# Editing a minibinder against a Nudix hydrolase

The surface this binder covers is a stretch of beta strands bordered by loops and helices, where hydrophobic side chains lie among polar and charged ones. It belongs to a Nudix hydrolase domain-containing protein from Actinomycetota. Every structure and binding effect described here is predicted by computation, not measured.

Target sequence: MNEHGRAAALRQGALRSFGRLPKPLSRLVTRVVSPSWMAGAVALIEWDGRWLMVDPVYREGWTLPGGLLDRGETPAEAIKREFVEELGIDLDVHGVQPWVLMDSAMRRIDVVFHATIAEDVDPSSITIRTPELVAVGWFSPDDLPQTDQEAGDVISLIKQVRAGGSGLLVR

Starting binder, 76 residues: MVTTEIVTLRELIEELKEFADPEDNDEFYDVVMKLAKIIRDLADEDDEVEVNIRPEDDGDDDDDDPDFIILIRFIN

Here is the predicted structure of the unmutated complex.
Amino acid sequence: MNEHGRAAALRQGALRSFGRLPKPLSRLVTRVVSPSWMAGAVALIEWDGRWLMVDPVYREGWTLPGGLLDRGETPAEAIKREFVEELGIDLDVHGVQPWVLMDSAMRRIDVVFHATIAEDVDPSSITIRTPELVAVGWFSPDDLPQTDQEAGDVISLIKQVRAGGSGLLVR
Amino acid sequence: MVTTEIVTLRELIEELKEFADPEDNDEFYDVVMKLAKIIRDLADEDDEVEVNIRPEDDGDDDDDDPDFIILIRFIN
Repeated sequence: MNEHGRAAALRQGALRSFGRLPKPLSRLVTRVVSPSWMAGAVALIEWDGRWLMVDPVYREGWTLPGGLLDRGETPAEAIKREFVEELGIDLDVHGVQPWVLMDSAMRRIDVVFHATIAEDVDPSSITIRTPELVAVGWFSPDDLPQTDQEAGDVISLIKQVRAGGSGLLVR
Repeated sequence: MVTTEIVTLRELIEELKEFADPEDNDEFYDVVMKLAKIIRDLADEDDEVEVNIRPEDDGDDDDDDPDFIILIRFIN
């Protein structure tokens, strides 16, 4: 089989597989030279009905605290490291059942931990420990600060899952 | 539209691998393997997961790149 016939046969196989996956996954196949995917961990922390949010210098708005996984790091290790580095907090995510979000537009996989701060930590005393953040604060989910589109999409998804109780997505 | 299915983690990974051929599509294979690695850190392959797929097409986006968000929730 020459090189042209082999390539055509393989593209035909990929097209058949697209029929079994949602339309957006078929676009990943056509982006064979697209950038690599990234993996991150973020945390939803609640206190007194409010969410902990940060305002990073590199984004156009507030977001949930977190960051990308380092090489060889588990998501739990990453979120704990990020909280120490950014906020000086030793976050305990043991036994937390996270959500895993895959966002093809950003080519990013995020593990979202719904966790709590240790009771001996005063939530009002949390401060920024890195120049990469402009601010940190607690906000009601009904009156959140301005977010960029990526953070807004993640937050909207979390609200839908929590409202459904079973984790179902609803549009 | 949101599509919701309940499968085992093994079934989810096997379905994604059937679509990904490392000899012809390295980028998609890398996505599948990265997802599998992350999930194995979180759960056993026999655990059931709820897979929710929401396309990012809001109806007035003329970009040919509306994408998707997949939420995987562990039922165990």

A script chooses the edits, always in the binder. Each design is built on and compared with the incumbent, the best design so far. The starting binder has no reliable placement on the target.

1. What do V2I, in the opening loop, and F74Y, in strand 3, do? Result: predicted binding is reduced. One edit adds a carbon and the other a hydroxyl, but neither binder docks convincingly, so contacts cannot explain the loss.

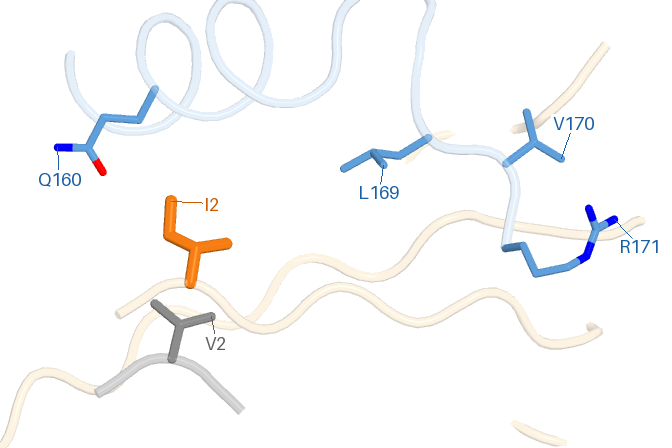
V2I with target Q160, L169, V170 and R171, showing the old side chain in gray, the new in orange and target residues in blue. Throughout, dashed lines are the polar contacts of just the one model drawn; the text follows the consensus of the predictions, so the two can differ.

2. What about V31Y in helix 2, with F68I and L71V in strand 3? Result: the design ranks lower. The helix gains an aromatic ring while the strand loses hydrophobic bulk. Placement remains uncertain, and the edits are dropped.

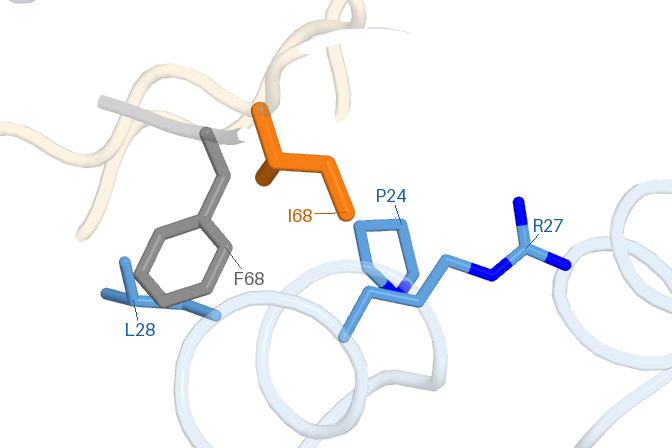
F68I with target P24, R27 and L28, the old binder overlaid on the new pose.

3. How does the binder fare with E23D in a loop, P55E in strand 2 and I70K in strand 3? Result: it is expected to be a weaker binder. Two nonpolar residues become charged, though no dependable complex shows whether that is the cause.

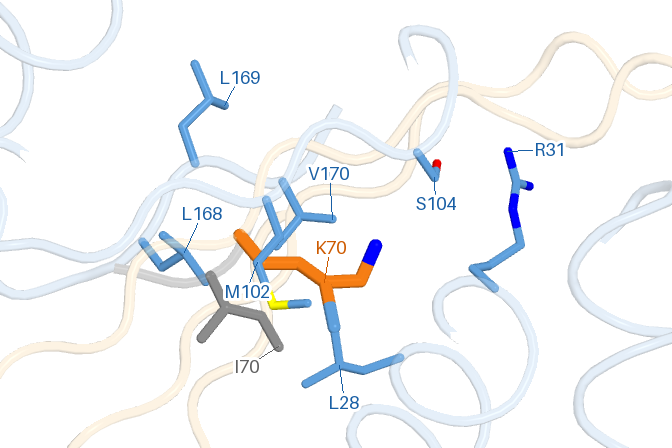
I70K with target residues including L28, R31, M102 and S104.

4. What follows from E23M in a loop, N52T in strand 2 and I72V in strand 3? Result: predicted binding is about the same. Removing a charge, replacing an amide and trimming a side chain leave the docking unresolved. The start remains the incumbent.

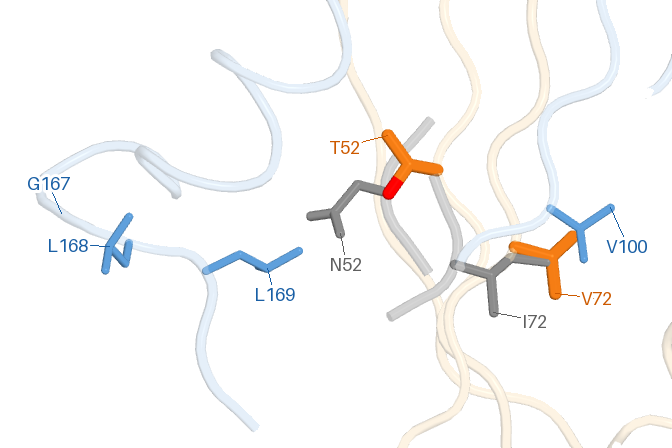
I72V and N52T with target V100, G167, L168 and L169.

5. What happens with E50F in strand 2, plus L71I and F74Y in strand 3? Result: the predicted effect is negative. There are again no trustworthy contacts to read. F74Y has now appeared in two losing designs, but never alone.

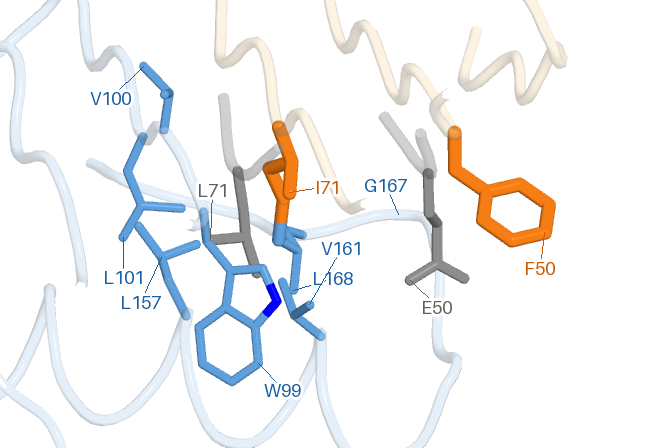
L71I and E50F with target residues including W99, L101, L157 and L168.

6. What comes of N25D in a loop, F28I in helix 2 and N52T in strand 2? Result: predicted binding is improved. The binder now takes a defined position, with T52 against target L168, I28 grazing target R11 and D25 lacking a lasting partner. Threonine's methyl group may suit the leucine, but N52T brought no gain in design 4, so credit stays with the combination. All three edits carry forward.

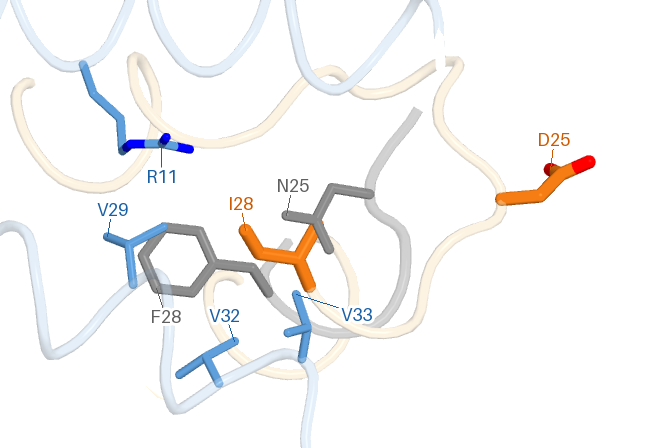
F28I and N25D with target R11, V29, V32 and V33, the old binder overlaid on the new pose.

7. What do the neighbouring helix 2 edits V31G and V32I do? Result: the design ranks far higher. Binder V31 rested on target W37, whereas G31 only skims target W37, M102 and I109. Binder I32 reaches target M102, where valine had no regular contact. The binder also moves: its E27 gains a backbone hydrogen bond to target W37 and contact with R107, and its K34 settles against W37. Glycine usually costs helix stability, but here it may let the helix sit closer while isoleucine extends its reach. Both edits are kept.

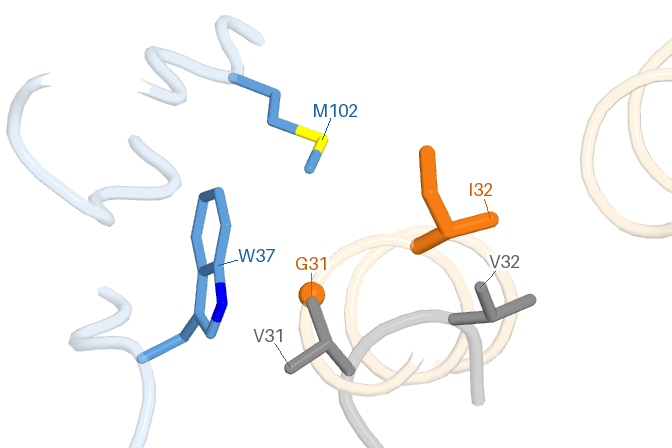
V31G and V32I with target W37 and M102, the old binder overlaid on the new pose.

8. How about D26P, A36V and D41S, all in helix 2? Result: this is expected to be a stronger binder. Binder P26 lies against target R27, where aspartate had no stable partner. S41 keeps the contact with target T74, and V36 stays out of the interface. Proline often suits the start of a helix and may steady this one, though no design isolates it. As the binder resettles, its E27 and F74 lose their packing against target R107 and Q97, respectively. This becomes the incumbent.

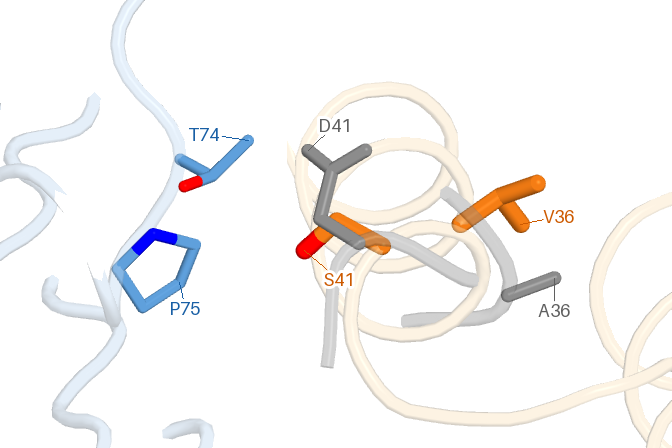
D41S and A36V with target T74 and P75.

9. What is the effect of K37E in helix 2 and R73I in strand 3? Result: predicted binding is essentially unchanged. Binder position 37 has no lasting contact either way. R73 lay against target W99 and hydrogen-bonded to S166; isoleucine keeps W99 and trades S166 for V161. Binder L42 gains target F113 while binder L71 loses target L101, so the changes may cancel. The incumbent stays.

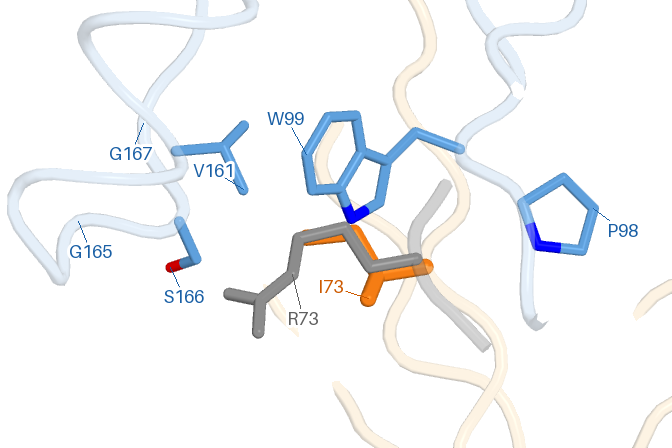
R73I with target residues including W99, V161 and S166.

10. And if R73I comes with E27D and R40E in helix 2? Result: the design ranks about level and is set aside. Binder D27 keeps glutamate's backbone hydrogen bond to target W37 and salt bridge to R107, adding another bond to W37 and packing against R107. Binder I73 retains only target W99, and position 40 stays uninvolved.

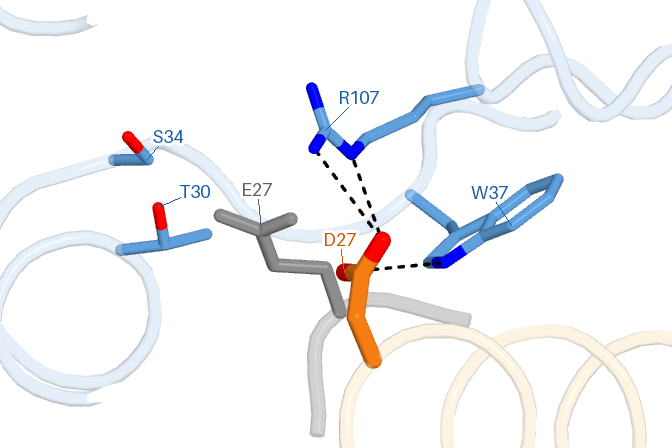
E27D with target T30, S34, W37 and R107.

11. What do K34L and R40E do in helix 2? Result: the predicted effect is roughly neutral. The long chain of binder K34 spanned target W37, A39 and I109, while leucine meets only I109. Binder I38 and L71 also part from target L69 and L101. The contacts do not explain why this costs so little. Neither edit is kept.

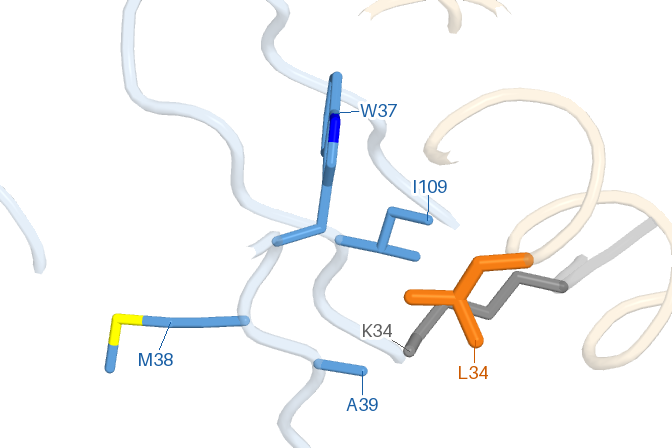
K34L with target W37, M38, A39 and I109.

12. What about K34R and L35E in helix 2, with I75P in the closing loop? Result: predicted binding is greatly reduced. The binder no longer docks reliably. Its L35 sat against target M102 and I109, a greasy spot that probably disfavors a carboxylate. Its I75 made a backbone hydrogen bond to target Q97, which proline could disturb, and arginine may fit differently where K34 lay. Any of the three could contribute.

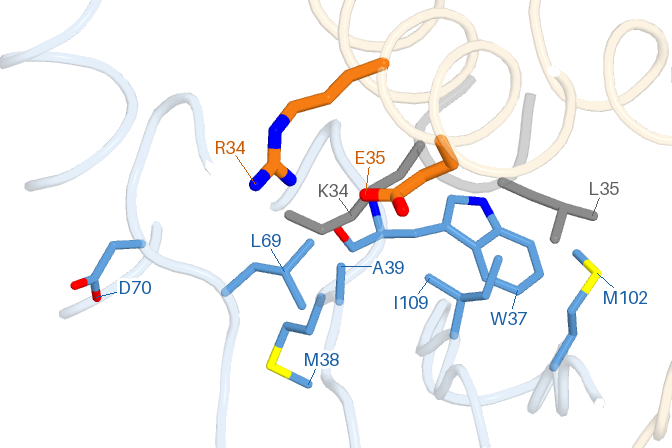
L35E and K34R with target residues including W37, A39, M102 and I109.

13. How do L35Y in helix 2 and N76H at the chain's end fare? Result: the design ranks lower. Tyrosine keeps target M102 and I109, touches V100 and hydrogen-bonds to its backbone. Histidine, however, loses asparagine's backbone bond to target Q97. Binder S41 leaves target T74, while binder V2 and F74 pick up target L168 and Q97. The larger ring may displace the helix, or the lost bond may matter more.

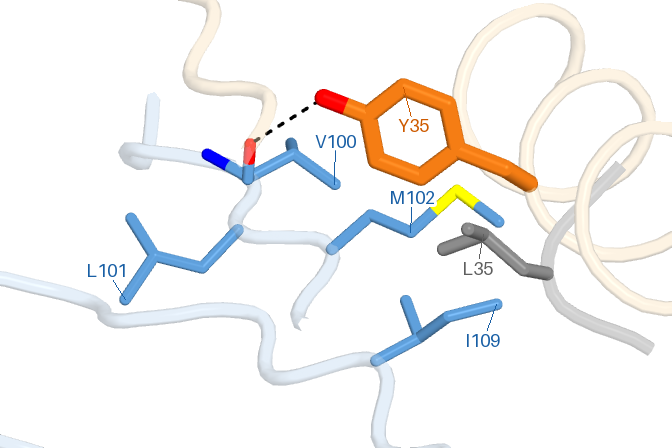
L35Y with target V100, L101, M102 and I109.

14. What happens when E27D is paired with the loop edit I75L? Result: predicted binding holds about steady. Aspartate makes the same contacts as in design 10, but L75 merely brushes target Q97, losing the backbone bond. Binder E56 also nears the like-charged target D103, which might offset any gain. The incumbent is retained.

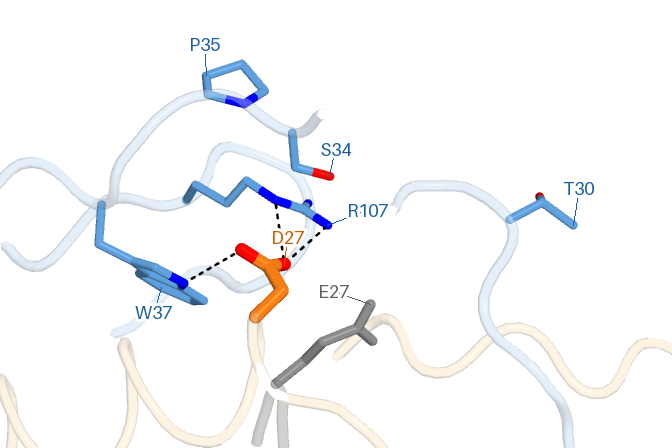
E27D with target T30, S34, P35, W37 and R107.

15. What if E27D instead joins the loop edits V2T and D24K? Result: the ranking hardly moves. Binder positions 2 and 24 give up glancing contacts with target L169 and R27, and D27 again holds target W37 and R107. Three level designs suggest that either acid serves here. None of these edits carries forward.

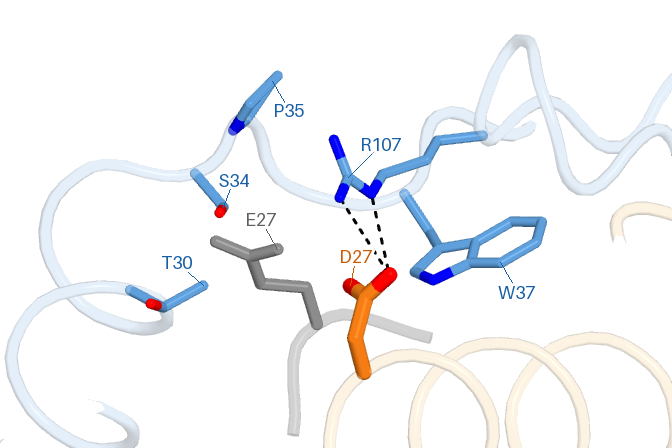
E27D beside target W37 and R107, with T30, S34 and P35.

16. What comes of K17E in helix 1 and I69T in strand 3? Result: the predicted effect is negligible. Binder position 17 has no consistent partner. The smaller, more polar T69 keeps target D103 but loses L157. Binder L71 moves from target L101 to L157, and binder T52 bonds to the backbone of target S166, perhaps compensating. The incumbent stands.

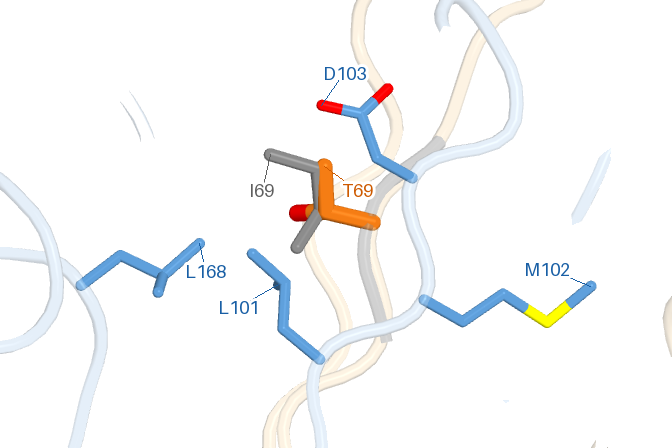
I69T with target L101, M102, D103 and L168, the old binder overlaid on the new pose.

17. What do D65E in a loop and F68Y and L71R in strand 3 do? Result: this is expected to be a much weaker binder. Binder Y68 keeps its backbone bonds to target S104, but trades packing against M102 and S104 for L21 and a bond to the P22 backbone. Binder E65 only brushes target K23 through R27. R71 brings a charge against target L101 and L169, and binder E56 approaches the like-charged target D103. Poorer hydrophobic matching is a plausible cause, though the edits are not separated.

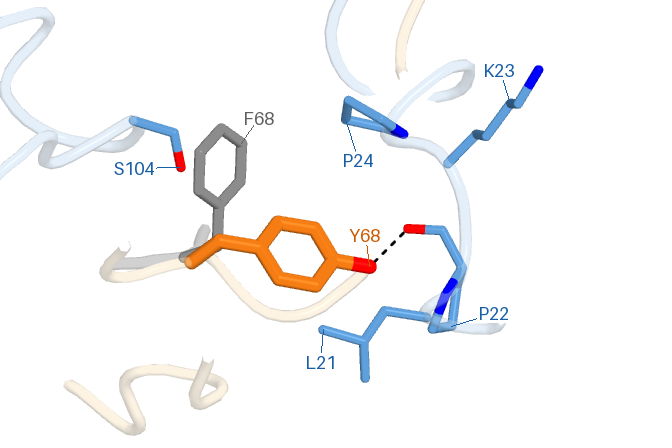
F68Y with target L21, P22, K23, P24 and S104, the old binder overlaid on the new pose.

The best overall is design 8, which carries N25D, D26P, F28I, V31G, V32I, A36V, D41S and N52T. It ranks far above the start, and its interface is predicted with confidence.

Final sequence: MVTTEIVTLRELIEELKEFADPEDDPEIYDGIMKLVKIIRSLADEDDEVEVTIRPEDDGDDDDDDPDFIILIRFIN

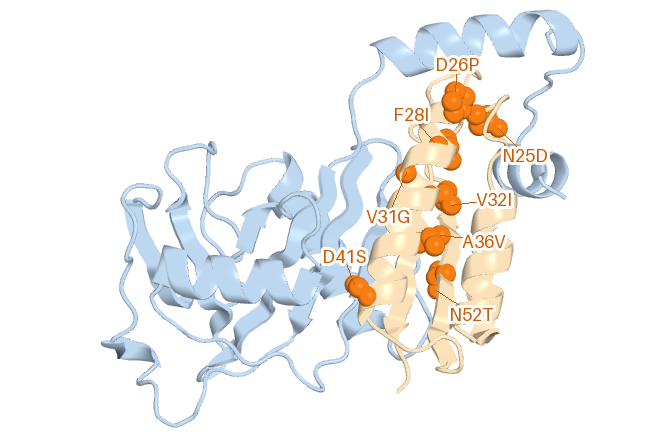
The final complex, with the target pale blue, the binder pale orange and side chains that differ from the start as orange spheres.

The predictions favor a binder that grips this target with a strand and a helix. In strand 3, binder F68, I70 and I72 pair backbone to backbone with target S104, M102 and V100. Hydrophobic side chains accompany that pairing: binder F68 and I70 on target M102, L71 on target L101, and F74 on target P98 and V100. At the edges, the binder's tail hydrogen-bonds to target Q97, and its E56 forms a salt bridge with target R171.

In helix 2, the favored pattern is proline at 26, either acid at 27 facing target R107, and glycine at 31 with isoleucine at 32, the pair behind the largest predicted gain. Binder L35, I38, I39 and L42 continue the nonpolar face. Binder positions 34, 69 and 73 appear to tolerate leucine, threonine and isoleucine, respectively.

The predictions argue against charge at binder positions 35 and 71, tyrosine at 35 or 68, and proline at 75, although each warning comes from a design with several edits. Charge reversals away from the interface, at 17, 37 and 40, show no predicted benefit.